The target is a DUF4252 domain-containing protein from a Bacteroidales bacterium.

Target sequence: MKKIVLLLLLTMFSFSAIGANKGNVDTTLARVSSKLNIESVKMDGSLFKMMMPLMGIDRKTRKAFKAMNIEEIIITDLKDESEEIISKVIGYITGALEADGYAKGPQQESASETEAEEIKADAFALVEEEIVRGLAIHTYFPKAGFLCIRCSMKVSELEEIVNALMPE

Starting binder: SKRAKRLLKEVEEIFDNNDEEDIKEAIRKLFKEWYEEDDDDDDDYSIDDFEEFAFKFFSNSSARELYLMLKLLFDFFDAFFEN

Here is the predicted structure of the unmutated complex.
Amino acid sequence: MKKIVLLLLLTMFSFSAIGANKGNVDTTLARVSSKLNIESVKMDGSLFKMMMPLMGIDRKTRKAFKAMNIEEIIITDLKDESEEIISKVIGYITGALEADGYAKGPQQESASETEAEEIKADAFALVEEEIVRGLAIHTYFPKAGFLCIRCSMKVSELEEIVNALMPE
Amino acid sequence: SKRAKRLLKEVEEIFDNNDEEDIKEAIRKLFKEWYEEDDDDDDDYSIDDFEEFAFKFFSNSSARELYLMLKLLFDFFDAFFEN
Repeated sequence: MKKIVLLLLLTMFSFSAIGANKGNVDTTLARVSSKLNIESVKMDGSLFKMMMPLMGIDRKTRKAFKAMNIEEIIITDLKDESEEIISKVIGYITGALEADGYAKGPQQESASETEAEEIKADAFALVEEEIVRGLAIHTYFPKAGFLCIRCSMKVSELEEIVNALMPE
Repeated sequence: SKRAKRLLKEVEEIFDNNDEEDIKEAIRKLFKEWYEEDDDDDDDYSIDDFEEFAFKFFSNSSARELYLMLKLLFDFFDAFFEN
């Protein structure tokens, strides 16, 4: 269902915040885009809010995403790139995330013992004074890519938001 | 999702069935119809919100550029939100 966002949110329980967003991710993504001709989309939170019904996101899930107070979403698609380029881009973005104060979460092992639902990813978060300011994920399977969500989500609301995204 | 895939197919049909000068307005009408499918309950998506979205979304890009952005967005989120 909403497994990637749920994985991002679940890693929040393991983070300690260091520093503040300095824009290194933005600078790095712009450089990667221009020099490597990699497709990406940057979308402000108001545009994402209006896109959610068009994407078929149901009302309960839209309410959960609204509670995250999403300010911006950045998507970088790497599915058509060579493993060498994917590895370089991931390395550059990871360095930028760490320079912007993101902490890497524990790698999530399969939440299900079935291999059919496997997602291989690395998740990152930036937390400042009990507010989640950023969530980022590098995906390797089923598609290579990068997602960054900039937000102002209260850590106290994390459990309620996670529960709303859980399949029932 | 089935809904997102259906929407993209309808956008593709608009490209096939309309003169280039009419494509953006046809897509705008399609999006408006999809917003109006929601219940009569208090919705967070007013007609004024749609008009602001439409201004931002359709004002600064060609119909082709908008389609490519929609396809990238929906394909990426479909991979992450449907699994």

All structures and effects on binding described here are computed, not measured.

## Mutant 1: Tyr35 and Glu82

Changing binder Tyr35 to Ala and Glu82 to Arg makes predicted affinity fall sharply from the starting design, the first template. Tyr35, in helix 2, lies against target Met50, Pro53 and Leu54 and hydrogen-bonds to the Met50 backbone, while Glu82 has no stable partner. The mutant cannot be placed reliably. Losing the ring is the likelier cause, though neither edit is tested alone.

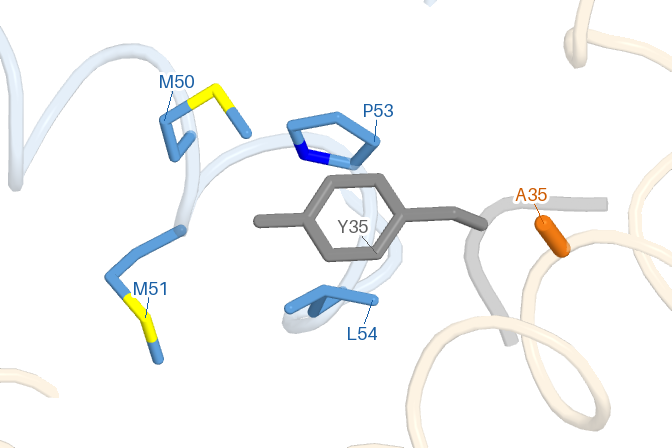
Tyr35 to Ala beside target Met50, Pro53 and Leu54, with the old side chain gray, the new one orange and target residues blue. In every panel, a dashed line is a polar contact in that particular model; the description keeps to bonds found in a majority of the models.

## Mutant 2: Arg3 and Leu7

With Arg3 to Leu and Leu7 to Ile in helix 1, the mutant is expected to be a much weaker binder. In the template, Arg3 hydrogen-bonds to the backbone of target Pro53, and binder Leu7 rests on target Leu54. No dependable complex emerges, perhaps because leucine cannot make that bond or because isoleucine branches closer to the backbone.

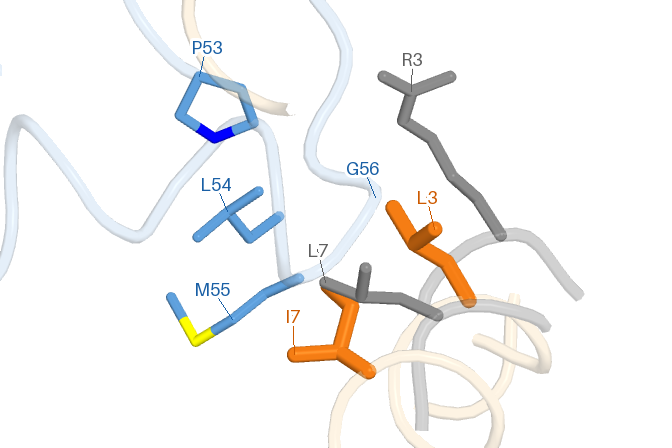
Arg3 to Leu and Leu7 to Ile near target Pro53, Leu54, Met55 and Gly56.

## Mutant 3: Arg3

Binder Arg3 to Tyr, on its own, is inferior by the score. Arginine reaches past target Gly56 to the Pro53 backbone, which a stiff ring may struggle to do. The mutant's position is too uncertain to confirm this.

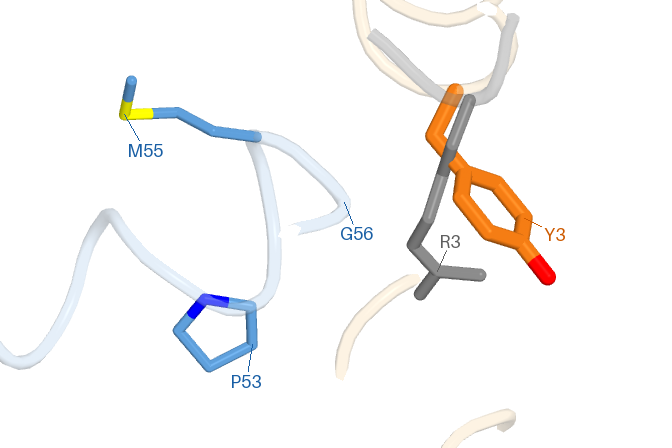
Arg3 to Tyr near target Pro53, Met55 and Gly56.

## Mutant 4: Asp41 and Phe80

Predicted binding is improved by binder Asp41 to Ala together with Phe80 to Leu. In the loop after helix 2, Asp41 only grazes target Arg59, whereas alanine settles against target Pro53, a suitable partner for a methyl group. In helix 4, Leu80 keeps phenylalanine's contacts with target Ile4 and Thr139. Either edit may account for the gain, which comes despite the loss of binder Arg3's hydrogen bond. This mutant becomes the template.

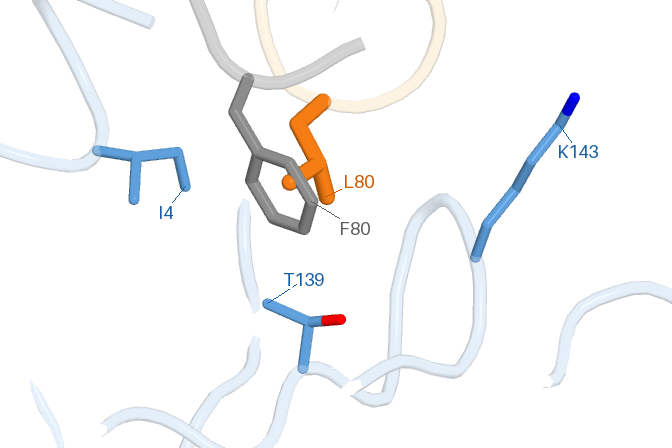
Phe80 to Leu beside target Ile4, Thr139 and Lys143.

## Mutant 5: Ala4 and Leu70

Predicted affinity falls when binder Ala4 goes to Met and Leu70 to Met. Position 4 touches target Met55 before and after, but position 70, in helix 4, nearly loses target Met51. A salt bridge from binder Asp43 to target Arg59 also disappears. The longer side chains may shift the fit, though their effects cannot be separated here.

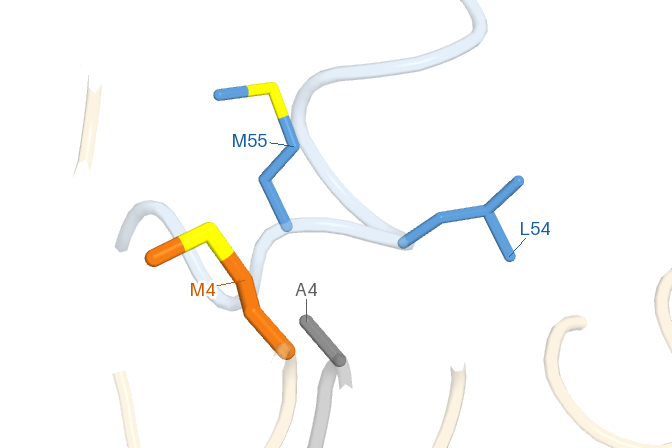
Ala4 to Met beside target Leu54 and Met55.

## Mutant 6: Trp34 and Phe77

Binder Trp34 to Tyr and Phe77 to Tyr give a mutant that is superior by the score. Either ring at 34 merely brushes target Leu54. At 77, in helix 4, tyrosine keeps target Met55 but exchanges Met1 and Ile75 for Ile57 and Phe65, a hydrophobic cluster that suits an aromatic ring. This repacking is a plausible source of the gain, and binder Arg3 also recovers its hydrogen bond. Both edits enter the template.

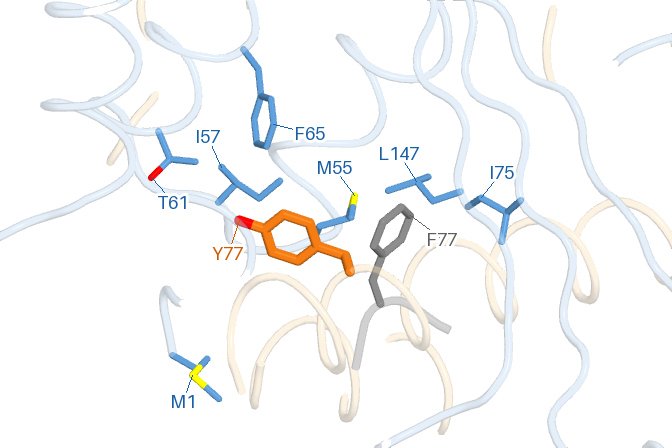
Phe77 to Tyr among target Met1, Met55, Ile57, Phe65 and Ile75.

## Mutant 7: Arg3

On the updated template, binder Arg3 to Tyr greatly reduces predicted binding. The edit removes the arginine that bonds to the target's Pro53 backbone, and again no trustworthy complex is found.

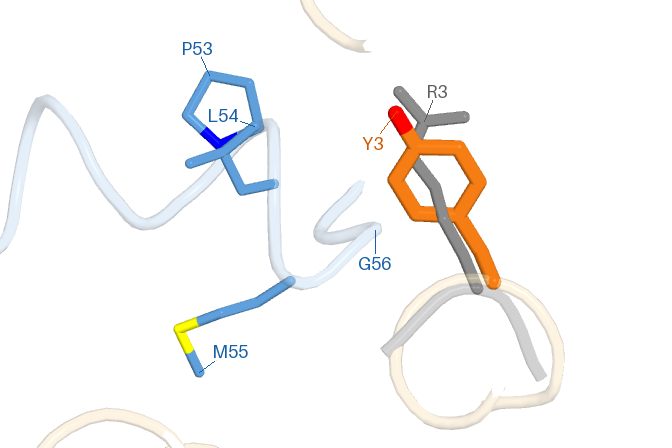
Arg3 to Tyr near target Pro53, Leu54, Met55 and Gly56.

## Mutant 8: Asp40, Tyr45 and Phe76

The binder edits Asp40 to Glu, Tyr45 to Ile and Phe76 to Gln send predicted affinity steeply down. In the template's loop, Asp40 meets target Asp58 and Arg59, while Tyr45 lies along target Lys49, Pro53 and Arg62. Phe76 covers the target's strands around Ile75 and Gly145. Removing two rings probably sacrifices buried surface, but the mutant has no reliable placement and the cost cannot be apportioned.

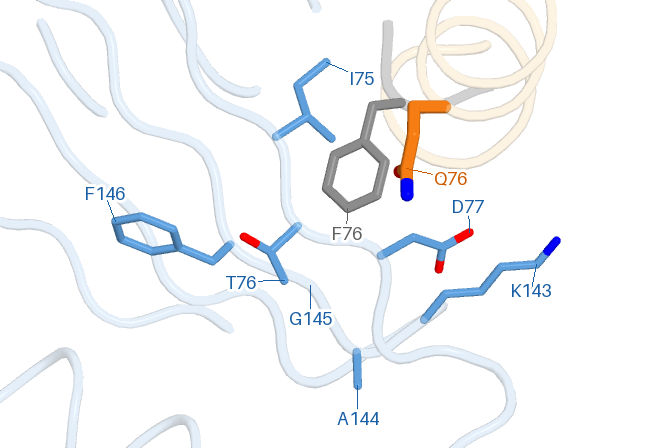
Phe76 to Gln beside target Ile75, Thr76, Asp77, Lys143 and Gly145.

## Mutant 9: Asp38

With the single loop edit Asp38 to Trp, the mutant is expected to be a stronger binder. Aspartate forms a salt bridge with target Arg62, whereas tryptophan lies against both that arginine and target Pro53. Binder Asp40 and Asp42 now pair with Arg62, so the loop seems to gain ring packing while still satisfying the charge. Trp38 is carried forward.

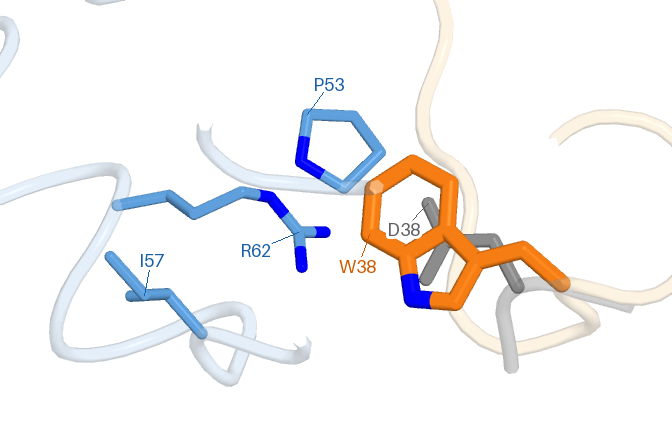
Asp38 to Trp beside target Pro53, Ile57 and Arg62.

## Mutant 10: Phe57 and Phe76

Predicted binding is reduced by binder Phe57 to Tyr and Phe76 to Tyr. In helix 3, Tyr57 keeps target Leu47 but loses Met51. Tyr76 gains hydrogen bonds to the backbone of target Thr76 and Ala144, while giving up contact with Asp77 and Lys143. The binder's loop also loosens its hold on target Lys66. The new bonds apparently do not repay these losses.

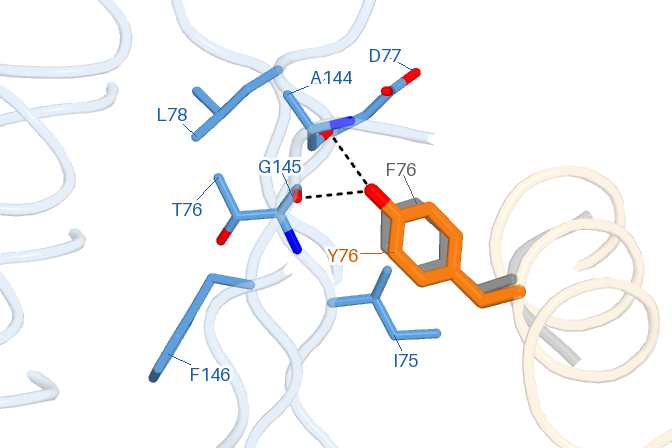
Phe76 to Tyr beside target Ile75, Thr76, Ala144 and Gly145.

## Mutant 11: Arg3

Binder Arg3 to Tyr, now alongside Trp38, is inferior by the score. This time the ring can be placed: it rests on target Leu54 and Gly56, without the hydrogen bond to Pro53. Packing alone seems a poor substitute for arginine's polar tip.

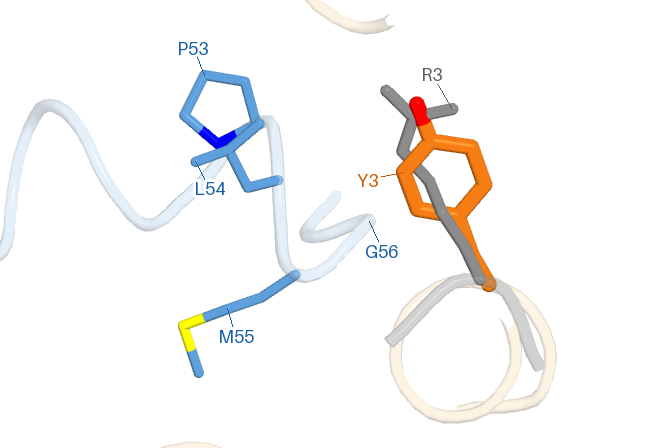
Arg3 to Tyr beside target Pro53, Leu54 and Gly56.

## Mutant 12: Tyr35 and Phe76

Combining binder Tyr35 to Asp with Phe76 to Trp brings a large fall in predicted affinity. Asp35 abandons target Met50 and Pro53 and hardly reaches Leu54. Trp76 stays on the target's strands, trading Asp77 for Thr139 and Ala144. Replacing a ring with a charge beside a nonpolar patch looks the more damaging edit, consistent with mutant 1, but tryptophan may contribute.

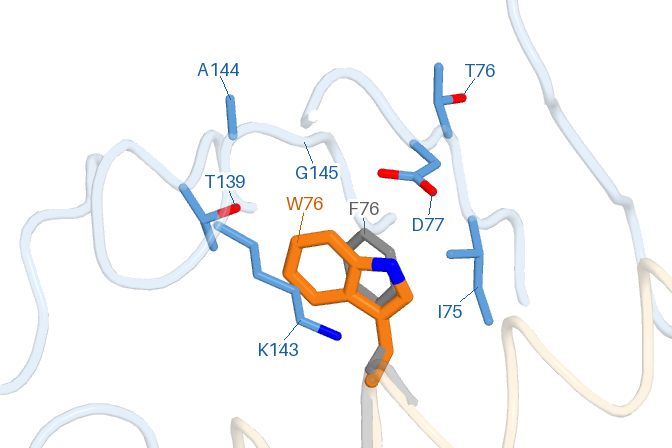
Phe76 to Trp beside target Ile75, Thr139, Lys143, Ala144 and Gly145.

## Mutant 13: Tyr34 and Tyr77

The mutant carrying Tyr34 to Lys and Tyr77 to Val is expected to be a far weaker binder. Lys34 makes fuller contact with target Leu54 than tyrosine does. Val77, however, loses target Met55, Ile57 and Phe65 and finds no steady replacement. Valine is probably too short for this cluster, although the lysine's share is unknown.

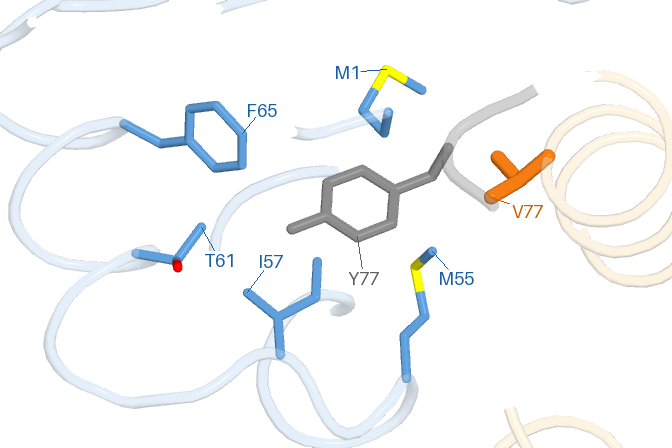
Tyr77 to Val near target Met55, Ile57 and Phe65.

## Mutant 14: Asp44

Predicted binding is strongly reduced by binder Asp44 to Phe. This loop aspartate touches target Lys49 and forms a salt bridge with target Lys66. Phenylalanine lies against target Lys63 and Lys66 but cannot balance their charge, and binder Asp42 loses its own bridge to Lys66. This basic patch appears to need an acidic partner.

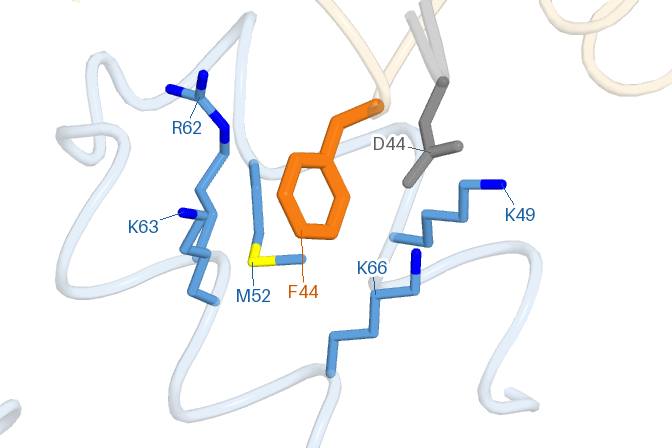
Asp44 to Phe among target Lys49, Arg62, Lys63 and Lys66.

## Mutant 15: Ala4, Phe53 and Ala79

Predicted affinity rises with binder Ala4 to Met, Phe53 to Glu and Ala79 to Phe. Met4 stays on target Met55. In helix 3, Glu53 gives up target Met51, keeps Leu47 and Met50, and hydrogen-bonds to Ser46 and the Leu47 backbone, despite the nearby like charge of target Asp44. In helix 4, Ala79 touches only target Lys143, whereas phenylalanine also reaches Lys3, Ile119, Thr139 and Pro142. The added packing and hydrogen bonds could both help, and all three edits join the template.

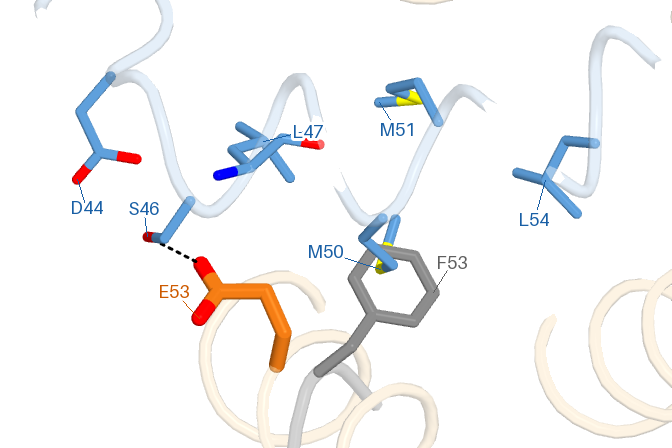
Phe53 to Glu beside target Asp44, Ser46, Leu47, Met50 and Met51.

## Mutant 16: Leu70

Binder Leu70 to Met leaves predicted binding essentially unchanged. Both hydrophobic side chains contact target Met51, though binder Phe57 loses touch with target Met50 and Met51. Methionine seems tolerated in this setting, and the template keeps leucine.

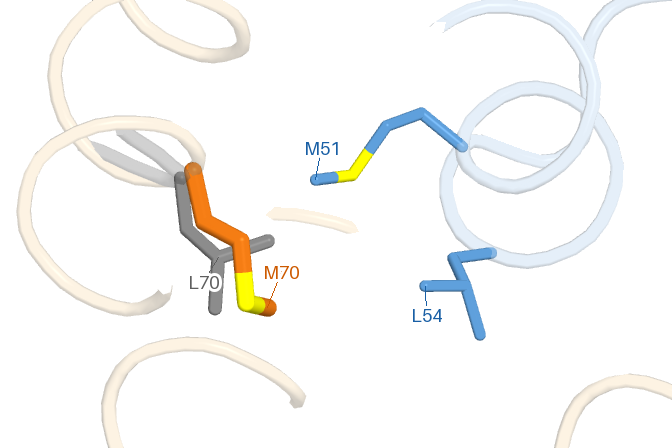
Leu70 to Met beside target Met51 and Leu54.

## What the predictions favor

The best design is mutant 15, which has a confidently modelled interface and is expected to be a much stronger binder than the start. It carries Met4, Tyr34, Trp38, Ala41, Glu53, Tyr77, Phe79 and Leu80.

Final binder: SKRMKRLLKEVEEIFDNNDEEDIKEAIRKLFKEYYEEWDDADDDYSIDDFEEEAFKFFSNSSARELYLMLKLLFDFYDFLFEN

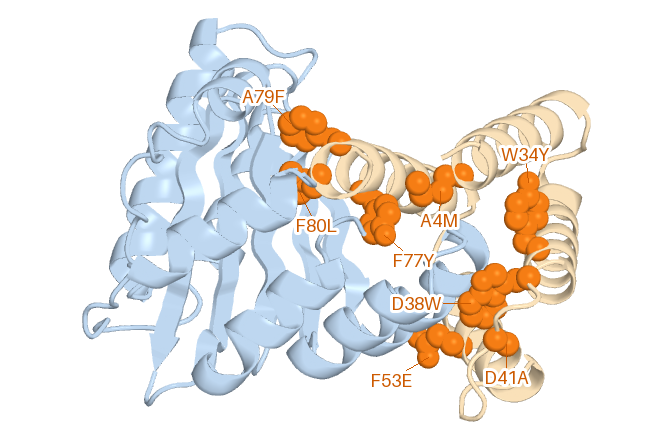
The final complex, with the target pale blue, the binder pale orange and side chains that differ from the start as orange spheres.

The predictions favor hydrophobic cover for the target's helical stretch from Leu47 to Met55, supplied by binder Leu7, Phe31, Tyr35, Phe50, Phe57 and Leu73. At its margins they favor hydrogen bonding, with binder Arg3 reaching the target backbone at Pro53 and Glu53 meeting target Ser46.

In helix 4, the favored binders have Phe76 over target Ile75 and Gly145, Tyr77 against target Met55, Ile57 and Phe65, Phe79 near target Pro142, and Leu80 on target Ile4. These preferences rest on combined edits. In the loop, the predictions favor Trp38 against target Pro53 and Arg62, with acidic residues at binder positions 40, 42 and 44 facing target Arg59, Arg62 and Lys66.

The clearest edits to avoid are Arg3 to Tyr and Asp44 to Phe, each of which lowers predicted affinity alone. Removing the binder's rings at 35, 45 or 77, or replacing Phe76, also accompanies weaker predicted binding, though always alongside other edits.